Biochemist: A methionine sits among the strands of the site on our target, the translation elongation factor-like protein from a Marinimicrobia bacterium.

The target sequence is: MKEEEIGYVSNFMGNISVVIIEMTSGTLETGDTVHFKGRTTDFSETVSSMQIDHESVDKVKKNDSLGLKVKNKVRKRDKVYKVVD

The starting minibinder, 92 residues long, is: DEEEDEEEEIEKLVKKLKKKKKKISKKDLDILMFFLGFVAEEPNPSEKNLELALDAARELLEVFKDDDDKEIAIYIQKLEKILKKLEKKMKQ

The two are predicted to dock like this:
């Protein structure tokens, strides 16, 4: 199983279970699997709901700042990987 | 522990917005805008989140009403679109 580092967590909003991710590399699409990794964080989720500029999108790329609906808590500065293969 | 209760973070921002009336930091604005965007797209938002989102959107529009900065104009357009969606959900 291969993973590509695509960004990092800049914020997490518990009211609505949304993580804010800063994209530093690559792309991400609805249906992809992301892996959150940090000191206390290690889990994967399927991408379901993404927003850029506070509107729904299906694909994001390098330098985007996106909101992503998630099922588990993350912490600021956790690394974000996209599962490839 | 440096992390605060996430449910209260948005409520604190809205209370701060109402109290100050005039100025919101770029960071706080971005947080509120993501909150509003996701609540507006949620099929069945909680009543608490929906009311909080309506309150926040209306307060932000009031804060921005006399600002003609082009970056603020972009936020006003987004807020008006979001508010229409939220009001439609309230009628449900």
């Amino acid at each position: 199983m291969k993973e590509e580092e695509i960004g990092y967590v800049s914020n997490f909003m518990g009211n609505i279970s949304v993580v804010i991710i800063e994209m530093t590399s690559g792309t991400l699409e609805t249906g992809d699997t992301v892996h959150f990794k940090g000191r206390t964080t290690d889990f994967s989720e399927t991408v379901s709901s993404m927003q850029i500029d506070h509107e729904s999108v299906d694909k994001v790329k390098k330098n985007d700042s996106l909101g992503l609906k998630v099922k588990n808590k993350v912490r600021k500065r956790d690394k974000v990987y996209k599962v490839v293969d | 522990d440096e992390e605060e209760d996430e449910e209260e973070e948005i409520e604190k921002l809205v209370k701060k917005l109402k109290k100050k009336k005039k100025k919101i930091s770029k960071k706080d604005l971005d947080i509120l805008m993501f909150f509003l965007g996701f609540v507006a797209e949620e099929p069945n938002p909680s009543e608490k989140n929906l009311e909080l989102a309506l309150d926040a959107a209306r307060e932000l529009l009031e804060v921005f009403k006399d600002d003609d900065d082009k970056e603020i104009a972009i936020y006003i357009q987004k807020l008006e679109k979001i508010l229409k969606k939220l009001e439609k959900k309230m009628k449900q």

How do they meet?

Structural biologist: Mainly through binder helix 2, which lies against the target's strands. All the structures and outcomes we discuss are computed, not measured.

Biochemist: What happens with the binder mutations E6P+E42P?

Structural biologist: That candidate comes out behind the start in the prediction. In helix 1, E6 packs against target F12 and G14 and pairs with K73, whereas P6 meets target K76. The loop mutation E42P removes a salt bridge to target K69. Either loss could matter.

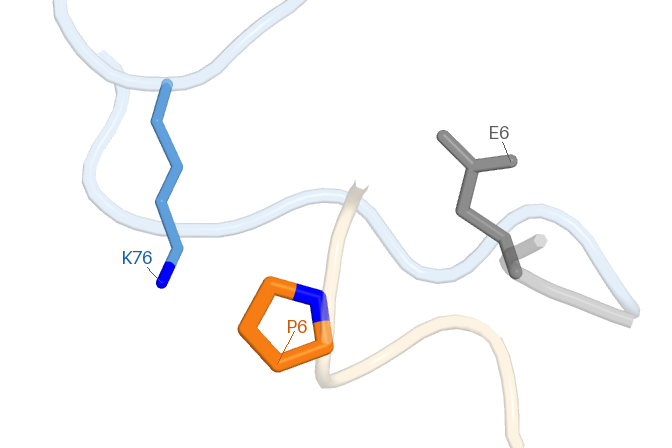
E6P beside target K76, with the old binder overlaid on the new pose, the old side chain gray, the new orange and the target residue blue. Dashes in these pictures mark polar contacts in a single prediction; a bond that most other predictions lack is treated as absent in the text.

Biochemist: And E8Y+K78R?

Structural biologist: It comes out about level, so the start remains the current lead. Position 8 only grazes target N15 either way. In helix 4, arginine rests against target D53, replacing lysine's hydrogen bond to that backbone.

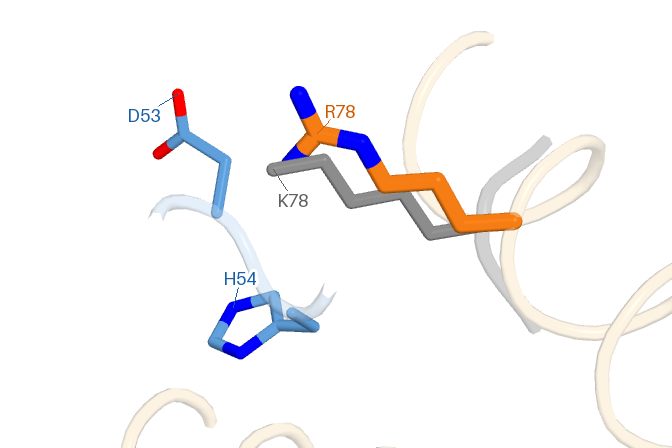
K78R near target D53 and H54.

Biochemist: What about E6D+F38N?

Structural biologist: It falls far behind, with no reliable bound arrangement predicted. In helix 2, F38 covers target I16, V18, S49, Q51, G67 and L68. A small, polar asparagine probably cannot replace that ring, though E6D may contribute.

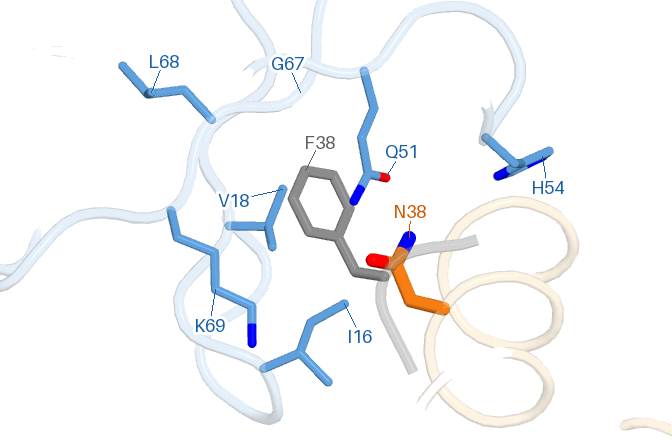
F38N with target I16, V18, Q51, G67 and L68.

Biochemist: How does E7D+K70P fare?

Structural biologist: The prediction is roughly a tie. The shorter D7 gives up a backbone hydrogen bond with target N15, and position 70, in helix 4, has no lasting target contact before or after.

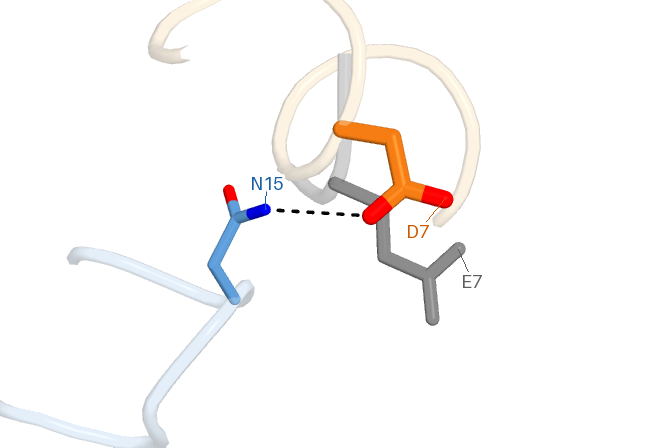
E7D beside target N15.

Biochemist: And I10F+F34R?

Structural biologist: About level again. F10 adds target M13 to its contact with N15. R34 keeps target M13 and I20 but exchanges H54, L66 and G67 for a hydrogen bond to S65. Gains and losses may cancel.

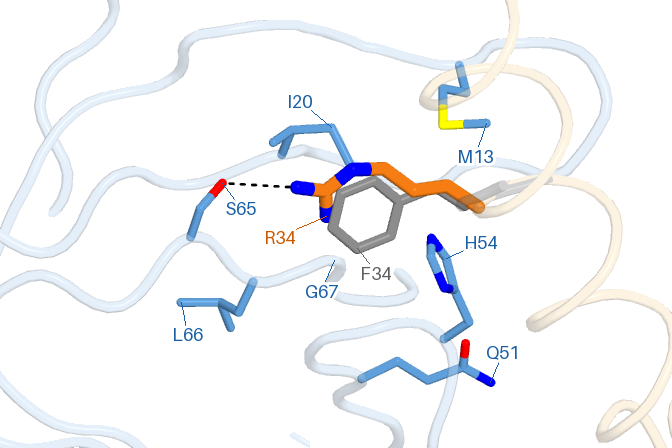
F34R among target M13, I20, H54, S65, L66 and G67.

Biochemist: What does E6P+D30K do?

Structural biologist: It comes out ahead in the prediction and becomes the current lead. In helix 2, D30 hydrogen-bonds to target H54, while the longer, positive K30 forms a salt bridge with target E22 and a hydrogen bond with S65. P6 retains only target F12. Nearby contacts shift too, with binder E9 and I31 reaching target N11. Since E6P also appears in a candidate that falls behind, K30 is the likelier contributor, but neither mutation is tested alone.

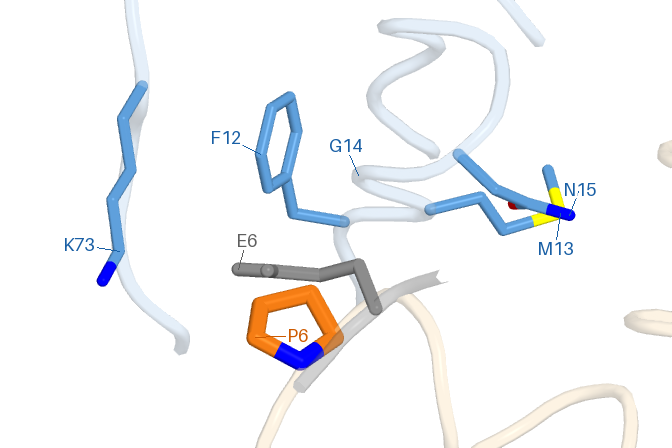
E6P near target F12, G14 and K73.

Biochemist: What comes of F38Q+V39M?

Structural biologist: The prediction puts it far behind the current lead and cannot place the binder with confidence. V39 only skims target I16, whereas F38 lies across target V18, Q51, G67, L68 and K69, so losing the ring is the more plausible cause.

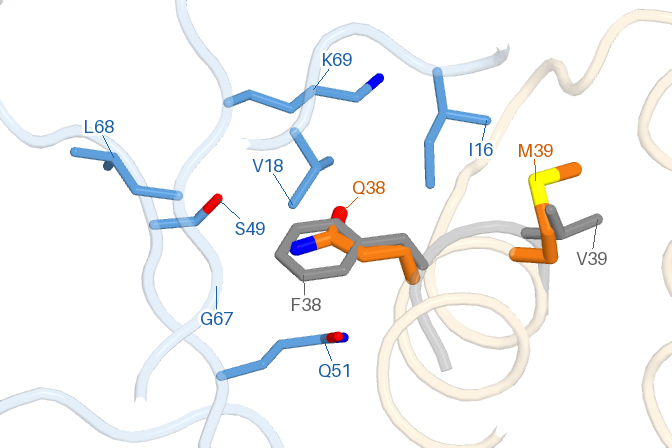
F38Q+V39M with target I16, V18, Q51, G67, L68 and K69.

Biochemist: And F34M+F35I?

Structural biologist: This one comes out behind. M34 keeps target I20, L66 and G67 and adds D53, including a hydrogen bond between backbones. I35 keeps target I16 and adds M13. However, binder K30 loses its salt bridge and E9 its hydrogen bond, so replacing both rings may change how the binder sits.

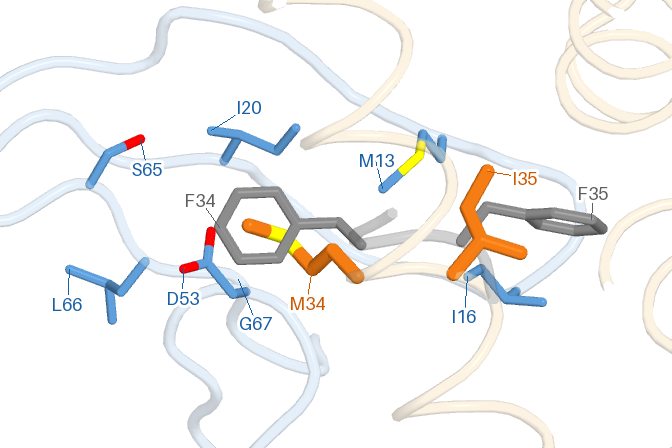
F34M+F35I among target M13, I16, I20, D53, L66 and G67.

Biochemist: Where does I10K+N49Y land?

Structural biologist: Far behind in the prediction. I10 lies against target M13, which K10 hardly reaches. In helix 3, N49 hydrogen-bonds to target N15, including its backbone, while the bulky tyrosine merely brushes that loop. Either loss could explain it, and a new salt bridge from binder K81 to target E55 apparently cannot compensate.

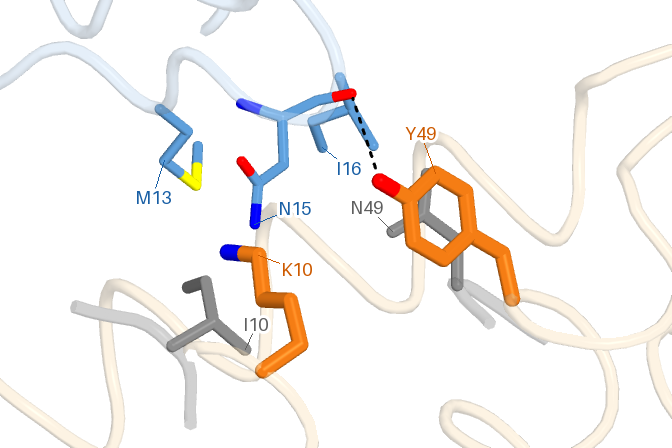
I10K+N49Y near target M13, N15 and I16.

Biochemist: How about K27R+K78R?

Structural biologist: Neither ahead nor behind. Both mutations preserve charge, so position 27 still holds a positive group near target K76. Position 78 shifts its packing from target H54 to D53.

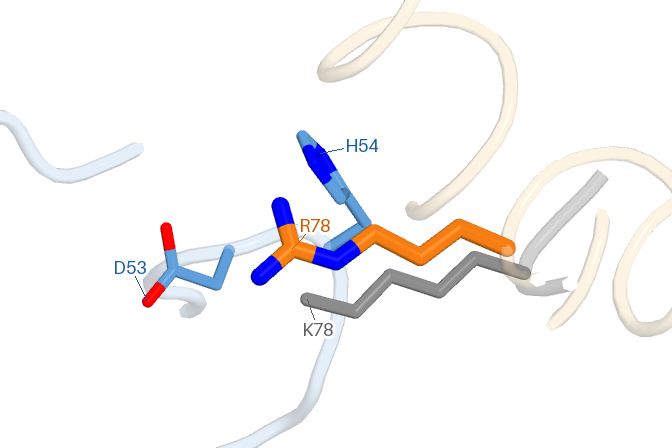
K78R beside target D53 and H54.

Biochemist: And E9L+L54I?

Structural biologist: The pair comes out ahead, and both mutations join the current lead. The contacts don't explain why. L9 gives up a hydrogen bond to target N11 for glancing contact with N11, F12 and M13, and position 54, in helix 3, has no consistent target contact either way.

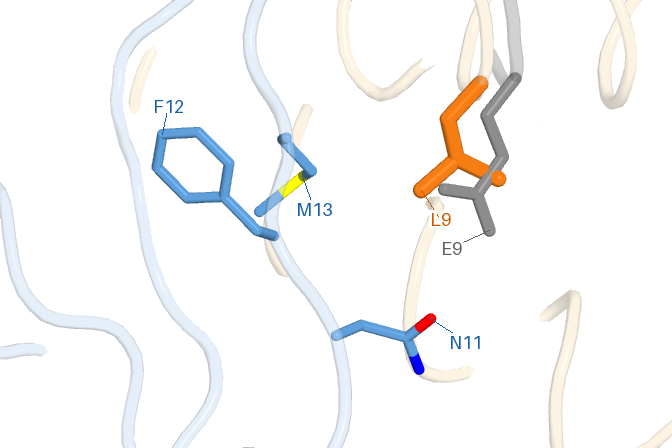
E9L near target N11, F12 and M13.

Biochemist: What does E7D+K27E give?

Structural biologist: A near tie with the current lead. Position 7 stays against target G14. E27 removes the like-charge pairing with target K76 and hydrogen-bonds to target N11, which looks helpful but brings no clear predicted gain.

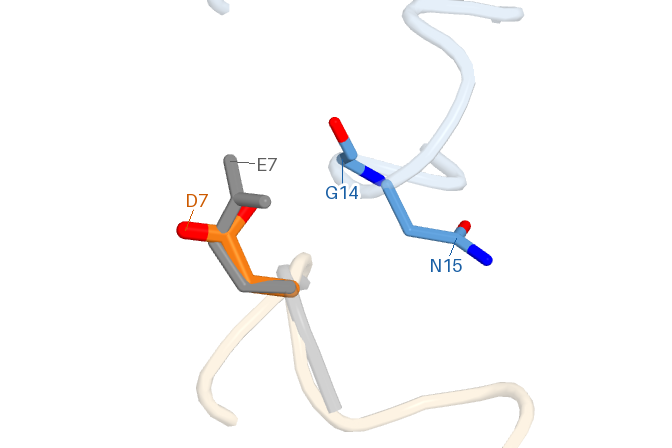
E7D beside target G14 and N15.

Biochemist: What about I31Y+F38Y?

Structural biologist: It comes out far behind in the prediction. Y31 keeps target N11, M13 and I20 and adds hydrogen bonds to S10. Y38 bonds to the target backbone at G67 and L68, but binder G37 loses its backbone hydrogen bond to target Q51. Extra bulk or the cost of burying hydroxyls may outweigh the new bonds, and either tyrosine could be responsible.

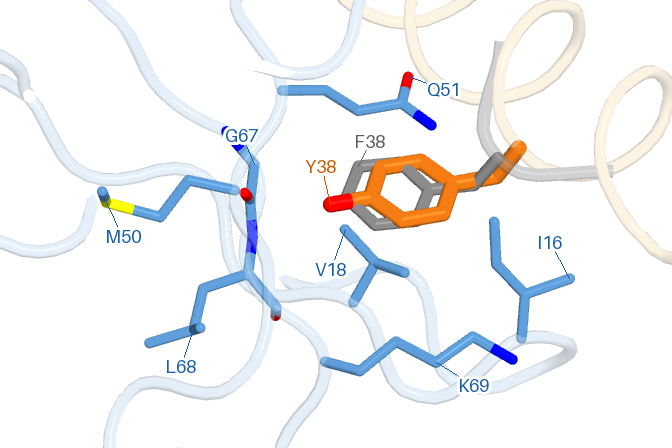
F38Y among target I16, V18, Q51, G67, L68 and K69.

Biochemist: And F35Y+E59A?

Structural biologist: That candidate stays about level. Y35 keeps target I16 and adds M13, so this position seems to have room for a hydroxyl. Position 59, in helix 3, makes no persistent target contact in either form.

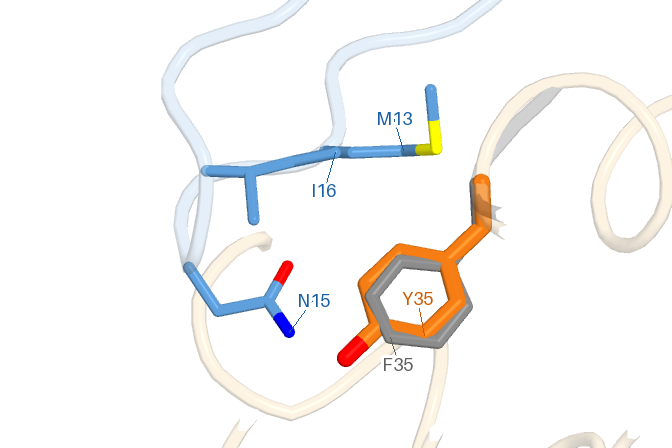
F35Y near target M13, N15 and I16.

Biochemist: How does D1S+I10V do?

Structural biologist: The prediction places it ahead, making it the current lead. The smaller V10 keeps target M13 and adds N15, while neither residue at position 1 steadily touches the target. Valine may fit more snugly, though its effect isn't separated from that of D1S.

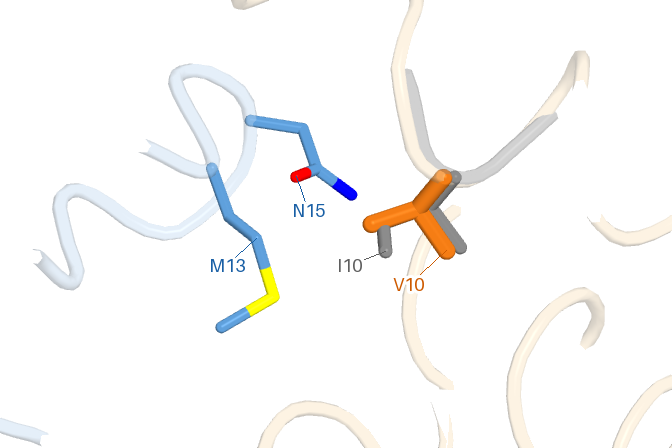
I10V beside target M13 and N15.

Biochemist: And E7D+I31V?

Structural biologist: Essentially level, so neither is kept. Each side chain loses a carbon but holds its partners, target G14 for D7 and target N11, M13 and I20 for V31.

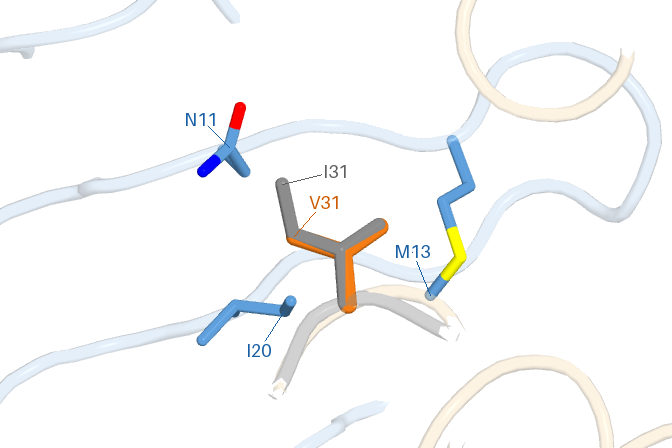
I31V with target N11, M13 and I20.

Biochemist: Which design is best overall?

Structural biologist: The one carrying D1S+E6P+E9L+I10V+D30K+L54I, which comes out far ahead of the start, with a confidently predicted interface.

Its sequence is: SEEEDPEELVEKLVKKLKKKKKKISKKDLKILMFFLGFVAEEPNPSEKNLELAIDAARELLEVFKDDDDKEIAIYIQKLEKILKKLEKKMKQ

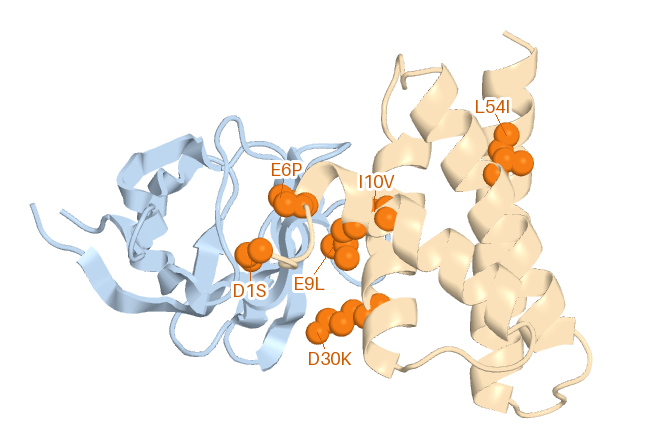
The whole final complex, with the target pale blue, the binder pale orange and side chains that differ from the start as orange spheres.

Biochemist: So what does this target want from a binder?

Structural biologist: The predictions favor a hydrophobic face on helix 2. Phenylalanine at 38 covers target V18, Q51, G67 and L68, and every candidate replacing it falls far behind, though always with a second mutation. Binder F34, F35 and I31 extend that face over target I20, I16 and M13, and appear more tolerant of change.

Around it, they favor a compact hydrophobic residue at 10 against target M13, plus well-placed polar contacts: binder K30 to target E22 and S65, binder N49 to target N15, and the binder's G37 backbone to target Q51. Binder E42 also keeps its salt bridge to target K69.

They argue against polar replacements at 38, tyrosines at both 31 and 38, removing the rings at 34 and 35 together, and combining lysine at 10 with tyrosine at 49 or proline at 6 with proline at 42. Extra hydrogen bonds alone do not ensure stronger predicted binding.